The target is a branched-chain amino acid ABC transporter ATP-binding protein from Actinomycetota.

Target sequence: MITVSGLSSGYGAVPVVRSVDLAVRTGEVFAVVGGNGAGKTTLLSTISGLLRPTSGSVRFAGTDITGWSPERIVAHGLVHIPEGRRLFTGLTVAEHLRLGLWNVPNRRRVERERTERVVDLFPVLGERMDAYAEVLSGGEQQMLAIGQALMREPRALLLDEPSIGLAPVIVKRVFAVVDRLREQGLTVILVEQRVGQALALADRGLVMRHGGVEASGDAAGLAADPALRVAYLGAAASGGQRNEERHER

Starting minibinder: MSDDDDDDEEKIKLIKEQIELFEETVEMLEKAMKRRLKENPEKAEEILEEYRKSMEEVEQPFKDFLKENLN

Predicted starting complex, target first:
């Protein structure tokens, strides 16, 4: 579904993503994990066309999308939900779902049916259809951001730290939604700092460090790797107090 | 691709529908801004700044859409 080959990008002369390779299969959840500043958000922004790559290529569903505009990429079914739940605080849930139909052919004809499908996945959005986004909890706002993206019927989703700032019980609910989307055949790239939780959800993944790939493979194998557990997984699971912190000394 | 007449007609319909959605979105944002100013006049500067940012977030994708579809 998504193939990234030797992809590099950054800001001005400052490289951030450094020759990253990854391949995401149709219908899988692929985790991109690593510490803050590893280049995860920049990687997603480069794949989605918000940043131009300095080298390398991106293919989506057999098409080379390298250097395409974000609008053209979205029109081909690759949707990026950025960090921070980019919602319009003064608009209602219903208005957000309608905005998800941006650049969708026959949008008026499909709005009702697609809204009903989103509400089936997220009943709370149906209950709060006339509520302004500003009165929703952070977890409800995250569900709205995902629901808005689903109005486009994407072929793949890029999720940038959907659990950021959420209490643990809400994080579990957000990850359960991602699991349901996979069960429905959706392809997902999930960027997370919570390495252990992300790998528990994902089918396959990669670990980023300093803008490059530290390791990649099946998620269970990455989670069980003693070297990765000491450097990245143990630190995330124990609040970052393990060997990784000792190495920083 | 399909025949030229069919492609043009579908493209014109898509463009028209996107212009309508853009206009609806501008109206939604303006209405939200006016409501919030009325309810929270003490936060006017914050509300107007959020409105300006929201308009930029809507206008840029629309400009990009037009570039991709109007030449």
């Amino acid at each position: 579904m998504i193939t990234v080959s030797g992809l590099s990008s950054g800001y001005g002369a400052v490289p951030v993503v450094r020759s990253v390779d990854l391949a995401v299969r149709t219908g899988e959840v692929f985790a991109v994990v690593g510490g803050n500043g590893a280049g995860k958000t920049t990687l997603l922004s480069t794949i989605s066309g918000l940043l131009r790559p300095t080298s390398g290529s991106v293919r989506f569903a057999g098409t080379d999308i390298t250097g395409w505009s974000p609008e053209r990429i979205v029109a081909h079914g690759l949707v990026h939900i950025p960090e921070g739940r980019r919602l319009f605080t003064g608009l209602t849930v219903a208005e957000h779902l309608r905005l998800g139909l941006w650049n969708v052919p026959n949008r008026r004809r499909v709005e009702r049916e697609r809204t009903e499908r989103v509400v089936d996945l997220f009943p709370v959005l149906g209950e709060r259809m006339d509520a302004y986004a500003e009165v929703l909890s952070g977890g409800e706002q995250q569900m709205l951001a995902i629901g808005q993206a689903l109005m486009r019927e994407p072929r793949a989703l890029l999720l940038d730290e959907p659990s950021i700032g959420l209490a643990p019980v809400i994080v579990k609910r957000v990850f359960a939604v991602v699991d349901r989307l996979r069960e429905q055949g959706l392809t997902v790239i999930l960027v997370e700092q919570r390495v252990g939780q992300a790998l528990a959800l994902a089918d396959r993944g990669l670990v980023m460090r300093h803008g490059g790939v530290e390791a990649s493979g099946d998620a269970a194998g990455l989670a069980a790797d003693p070297a990765l557990r000491v450097a990245y997984l143990g630190a995330a699971a124990s609040g970052g107090q393990r060997n990784e912190e000792r190495h920083e000394r | 691709m399909s025949d030229d007449d069919d492609d043009d007609e579908e493209k014109i319909k898509l463009i028209k529908e996107q212009i309508e959605l853009f206009e609806e979105t501008v109206e939604m944002l303006e209405k939200a801004m006016k409501r919030r100013l009325k309810e929270n006049p003490e936060k006017a500067e914050e509300i107007l700044e959020e409105y300006r940012k929201s308009m930029e977030e809507v206008e840029q994708p629309f400009k990009d859409f037009l570039k991709e579809n109007l030449n």

Every structure and outcome here is a computed prediction, untested by experiment.

## Round 1: Position 18

Does Q to E at position 18 leave binding unchanged? No, predicted binding drops sharply.

The binder's Q18 rests against the target's W102 and N103 and hydrogen-bonds to the N103 backbone. With E18, the binder cannot be placed reliably. Glutamate has a similar shape but is charged and cannot donate a hydrogen bond, which may be the trouble. The starting design remains the template, the best design so far and the base for the next replacement.

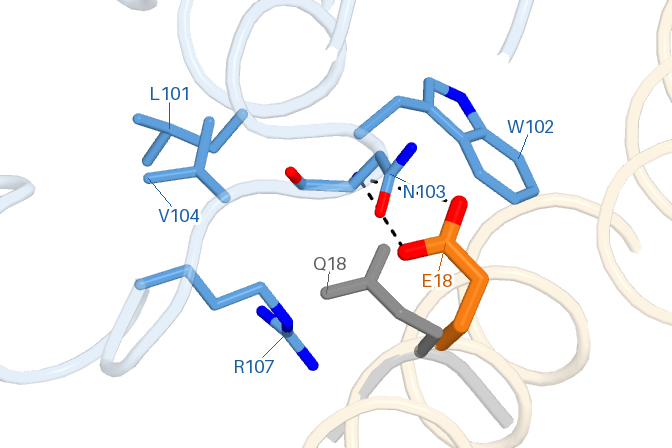
Q to E at position 18, with the old side chain gray, the new one orange and target residues, including W102 and N103, blue. Dashes in these pictures mark polar contacts in a single prediction; the description keeps to bonds found in a majority of the models.

## Round 2: Position 14

Does L to F at position 14 make a stronger binder? Yes, it is predicted to be stronger.

L14 touches only the target's P105, whereas F14 lies along N103, V104 and P105. The broad ring probably covers this loop better. The binder's Q18 also gains a hydrogen bond to the backbone of the target's V104, although helix 2 loses some contact with the target's E71 and R72. F14 joins the template.

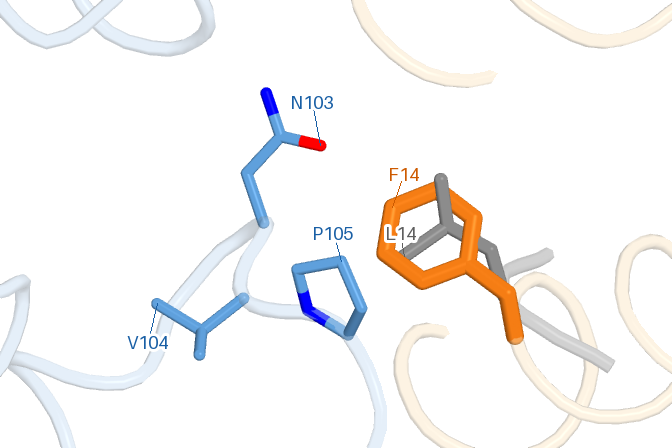
L to F at position 14, beside the target's N103, V104 and P105.

## Round 3: Position 24

Does E to A at position 24 give a poorer binder than the template? Yes, a far poorer one in the prediction.

E24 forms salt bridges with the target's R107 and R108, while alanine makes no lasting contact. These arginines appear to need a negative charge within reach, so E24 stays.

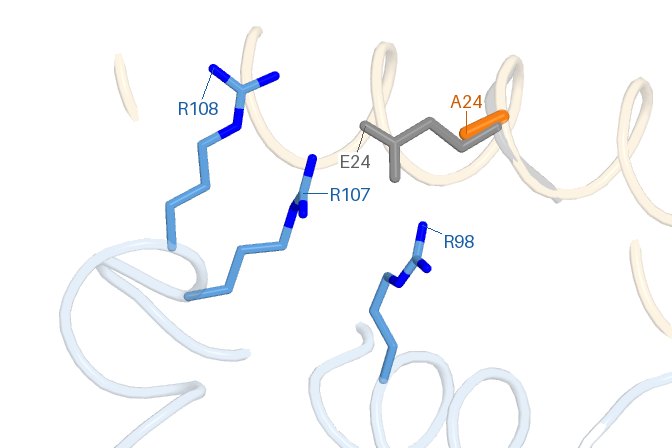
E to A at position 24, with the target's R98, R107 and R108.

## Round 4: Position 54

Is binding the same after S to D at position 54? No, modelled binding goes up.

Both serine and aspartate sit against the target's F88. The binder's E57 now meets that ring too, while its R36 loses a hydrogen bond to the target's T89. These shifts do not clearly explain the gain, but D54 is carried forward.

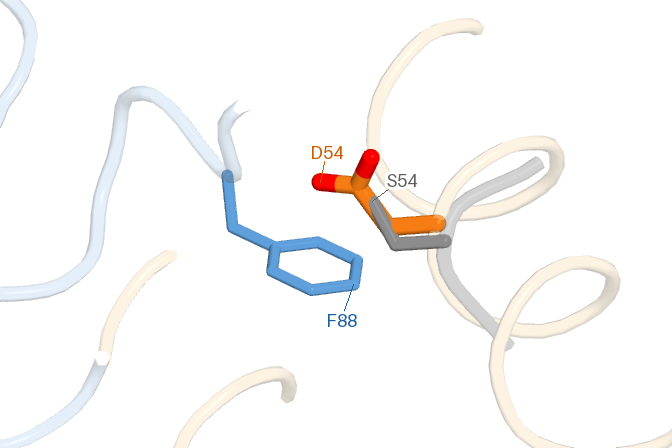
S to D at position 54, next to the target's F88.

## Round 5: Positions 21, 29 and 62

Is the binder stronger with L to K at position 21, L to Q at position 29 and F to A at position 62? No, it is predicted to be much weaker.

In the template, L21 lies against the target's R98, W102 and R107, L29 against its F88 and L91, and F62 against its W102. The variant has no dependable placement and is dropped. Losing so much hydrophobic surface is a likely cause, though no single replacement can be blamed.

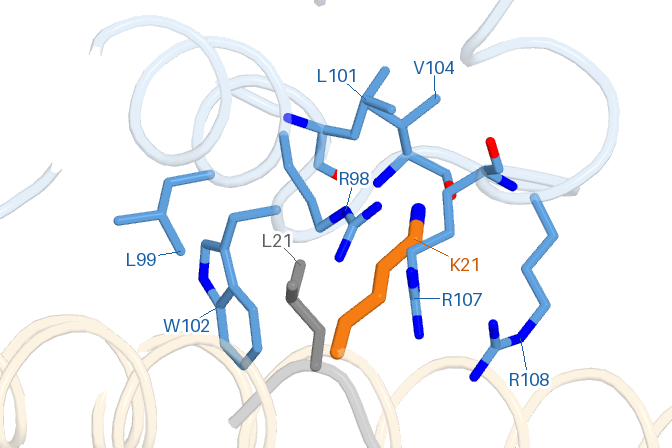
L to K at position 21, overlaid on the earlier pose near the target's R98, W102 and R107.

## Round 6: Position 14

Is the variant with F to V at position 14 poorer than the template? Yes, its computed binding is far poorer.

F14 spans the target's N103 to P105, but valine only grazes N103, and the binder's Q18 loses its bond to the target's V104. Together with round 2, this suggests that the loop rewards a large side chain. F14 stays.

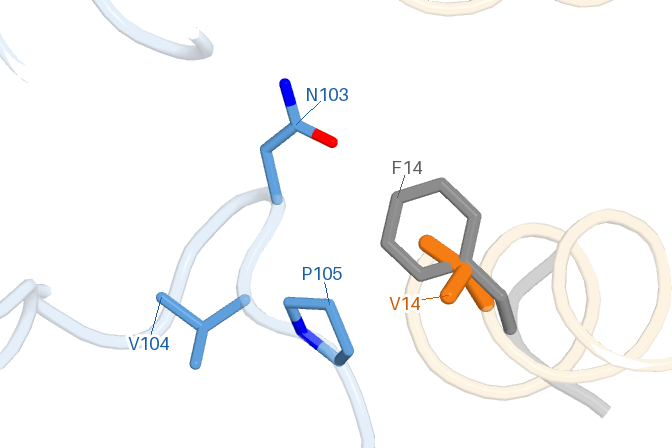
F to V at position 14, with the target's N103, V104 and P105.

## Round 7: Position 62

Does F to S at position 62 leave binding as it was? No, binding is expected to fall.

Serine still touches the target's W102, and the binder's F22 and F65 pick up contacts with the target's W102 and N103, respectively. Even so, a small polar group probably shields tryptophan less well than an aromatic ring does. The template keeps F62.

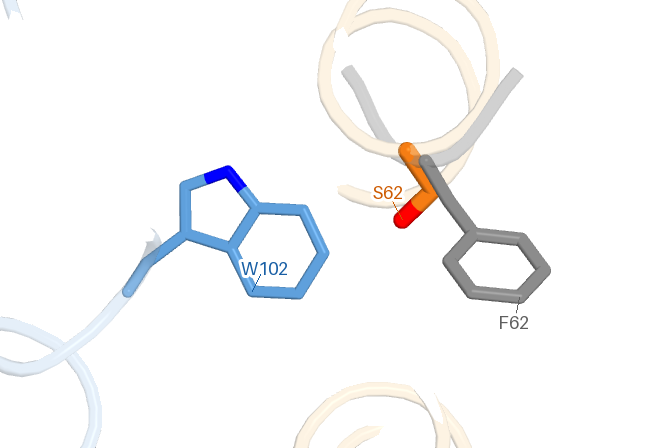
F to S at position 62, beside the target's W102.

## Round 8: Positions 18, 48 and 61

Do Q to N at position 18, L to E at position 48 and P to M at position 61 strengthen the binder? Yes, the combination is predicted to bind more strongly.

N18 keeps glutamine's contact with the target's W102 and its hydrogen bond to the N103 backbone, though not the one to V104. Position 48 makes no stable contact either way. M61 settles against the target's W102, which proline only brushed, and methionine generally suits a helix better. Either effect could help, but the credit cannot be divided. All three enter the template.

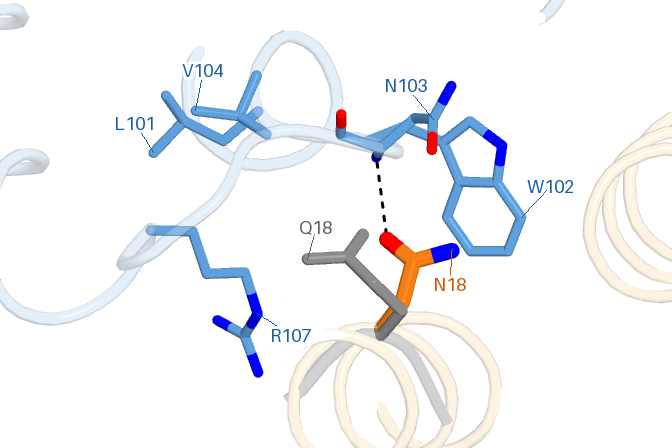
Q to N at position 18, near the target's W102, N103 and V104.

## Round 9: Positions 32, 61 and 68

Do A to E at position 32, M to V at position 61 and E to Y at position 68 make a poorer binder? Yes, the prediction is much poorer.

In the template, A32 sits against the target's G90 and M61 against its W102, while E68 hydrogen-bonds to its S69 and touches its E71 and R72. The variant finds no convincing fit and is set aside. Crowding at G90 is one possibility, but any of the replacements could be responsible.

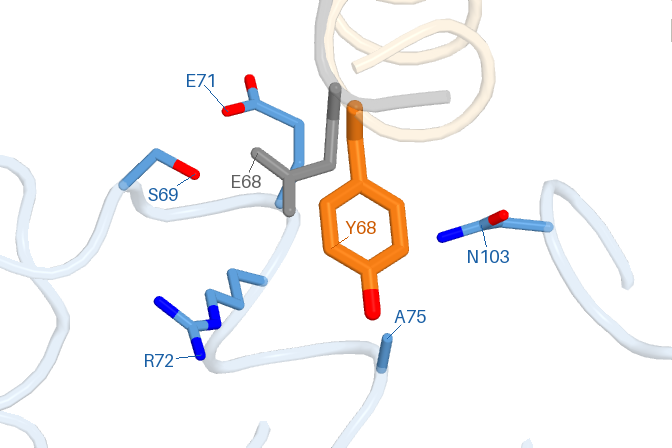
E to Y at position 68, near the target's S69, E71 and R72.

## Round 10: Position 35

Is binding unaffected by R to Q at position 35? No, computed binding goes down.

R35 leans on the target's Y132 and hydrogen-bonds to both Y132 and the G90 backbone. The shorter glutamine holds none of these contacts, and the binder's E50 loses its bond to the target's T89. New packing elsewhere on helix 1 apparently cannot compensate, so R35 stays.

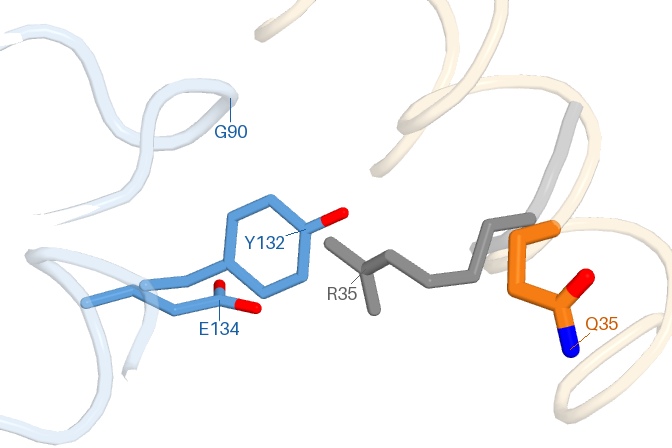
R to Q at position 35, with the target's G90, Y132 and E134.

## Round 11: Position 20

Does E to Y at position 20 give a stronger binder? No, it is modelled as weaker.

E20 forms a salt bridge with the target's R108, whereas tyrosine only skims R107 and R108. The binder's E24 also loses its bridges to those arginines. Charge seems more useful than bulk here, and E20 is retained.

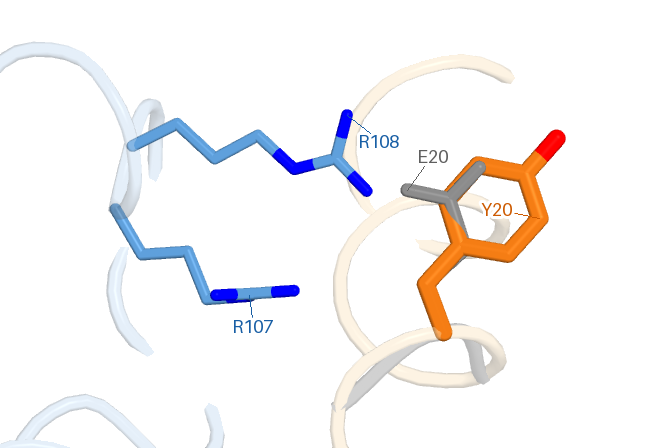
E to Y at position 20, beside the target's R107 and R108.

## Round 12: Position 3

Does D to I at position 3 make the binder poorer than the template? No, the two are predicted to be about equivalent.

Neither residue engages the target from this loop at the start of the binder, which probably explains the indifference. The template is unchanged.

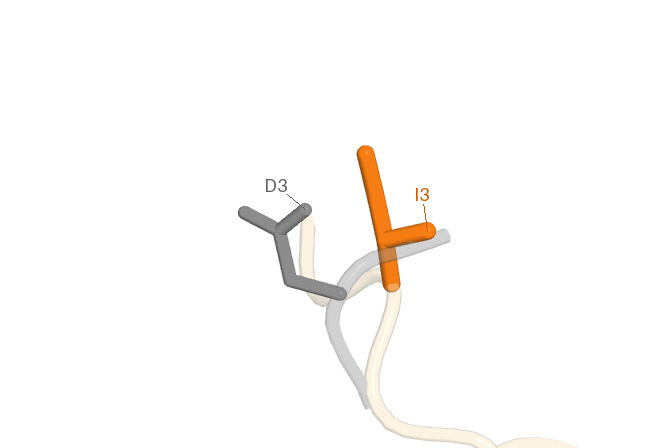
D to I at position 3, with no target residue close enough to draw.

## Round 13: Position 35

Does R to W at position 35 leave binding unchanged? No, predicted binding declines.

Tryptophan makes only glancing contact with the target's Y132 and loses arginine's hydrogen bonds to Y132 and G90. The binder's E50 again lets go of the target's T89. Since neither glutamine nor tryptophan stands in for it, arginine's combination of reach and hydrogen bonding probably matters. R35 remains.

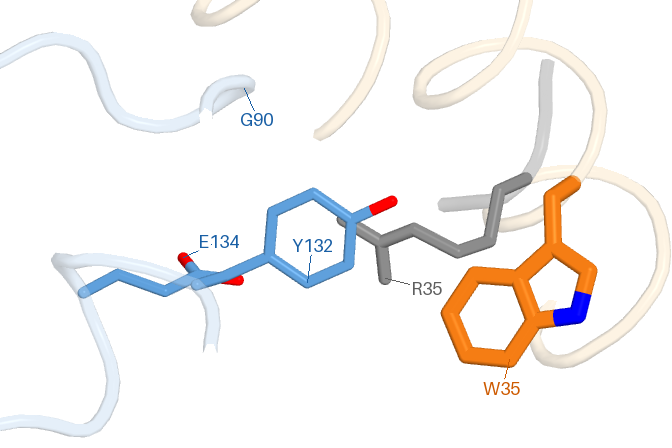
R to W at position 35, with the target's G90, Y132 and E134.

## Round 14: Positions 18, 24 and 54

Is the binder stronger with N to I at position 18, E to D at position 24 and D to K at position 54? No, it is expected to be far weaker.

The variant's placement is too uncertain to read contacts from. Isoleucine cannot make N18's side-chain hydrogen bond to the target's N103, aspartate may fall short of the target's R98, R107 and R108, and lysine reverses the charge beside its F88. These possible causes cannot be separated, and none of the replacements is kept.

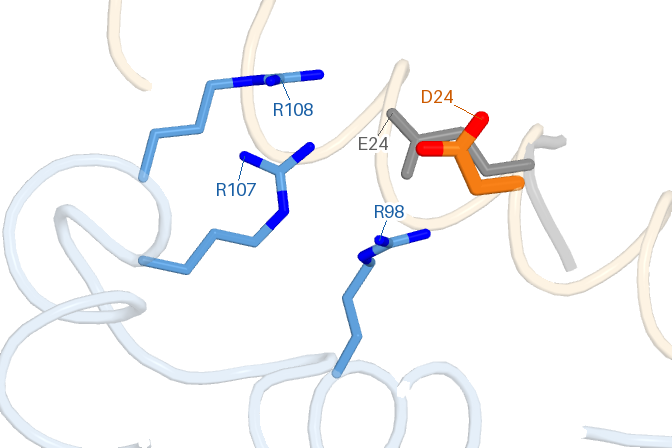
E to D at position 24, with the target's R98, R107 and R108.

## Round 15: Position 2

Does S to D at position 2 yield a poorer binder? No, modelled binding is about the same.

Neither serine nor aspartate holds on to the target here, so the added charge appears to have no partner. The template keeps S2.

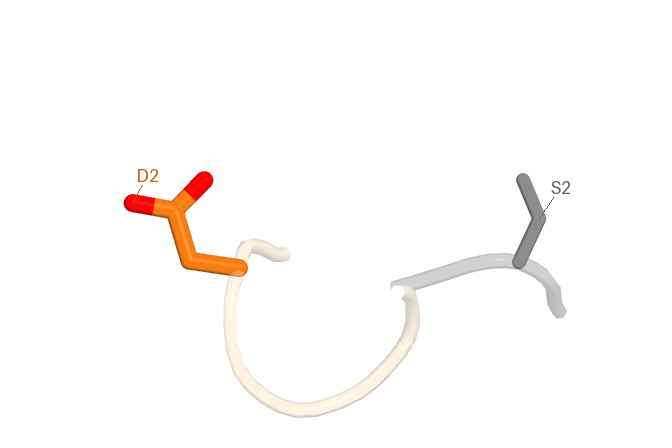
S to D at position 2, with the old binder overlaid on the new pose and no target residue nearby.

## Round 16: Position 25

Does T to I at position 25 leave binding where it was? Yes, it is essentially unchanged in the prediction.

T25 touches the target's L99, and isoleucine reaches W102 as well. The extra contact brings no clear benefit, a reminder that touching more of a target need not improve a design. T25 stays.

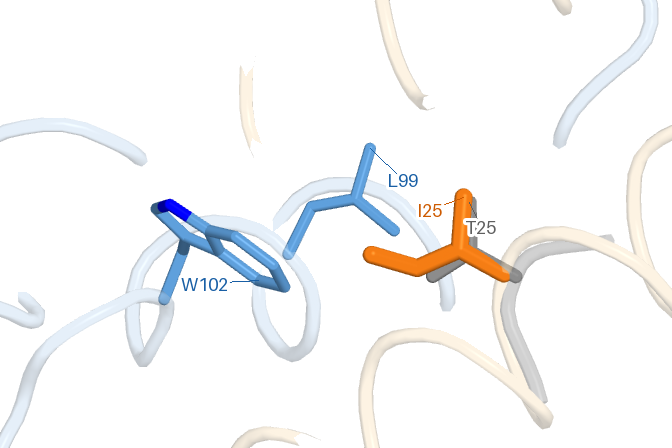
T to I at position 25, beside the target's L99 and W102.

## Round 17: Position 70

Does L to A at position 70 make a stronger binder? No, it is predicted to bind about as well.

This position in the binder's tail has no persistent target contact with either residue, so trimming it probably costs little. The template keeps L70.

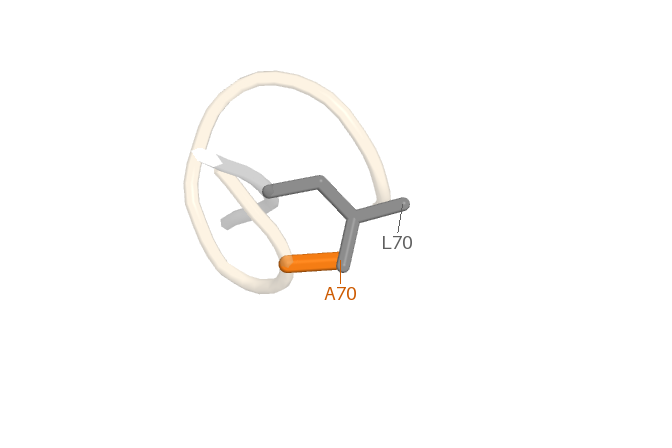
L to A at position 70, with no target residue in range.

## The design as a whole

The best design is the template from round 8, predicted to bind far better than the start. It carries F14, N18, E48, D54 and M61.

Final sequence: MSDDDDDDEEKIKFIKENIELFEETVEMLEKAMKRRLKENPEKAEEIEEEYRKDMEEVEQMFKDFLKENLN

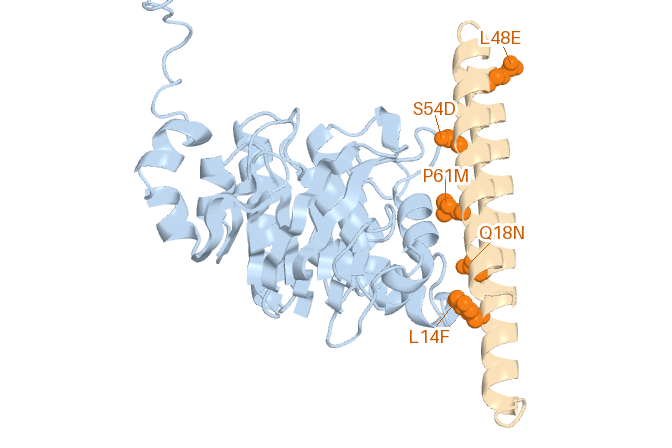
The final complex, with the target pale blue, the binder pale orange and side chains that differ from the start as orange spheres.

## What this target wants

The predictions favor hydrophobic cover around the target's W102, supplied by the binder's L21, F22, M61, F62 and F65. Along the target's N103 to P105 loop, they favor a large aromatic residue at binder position 14 and a neutral amide at 18.

The target's R98, R107 and R108 are best met by glutamates at binder positions 20 and especially 24, and its G90 and Y132 by arginine at 35. Beside the target's F88, where the binder's L29 and V58 also sit, aspartate is preferred to serine at 54 for unclear reasons.

The predictions argue against shrinking the binder's F14 or F62, putting a negative charge at 18, neutralizing E20 or E24, or giving up R35. The replacements tried near the chain ends make little difference to computed binding.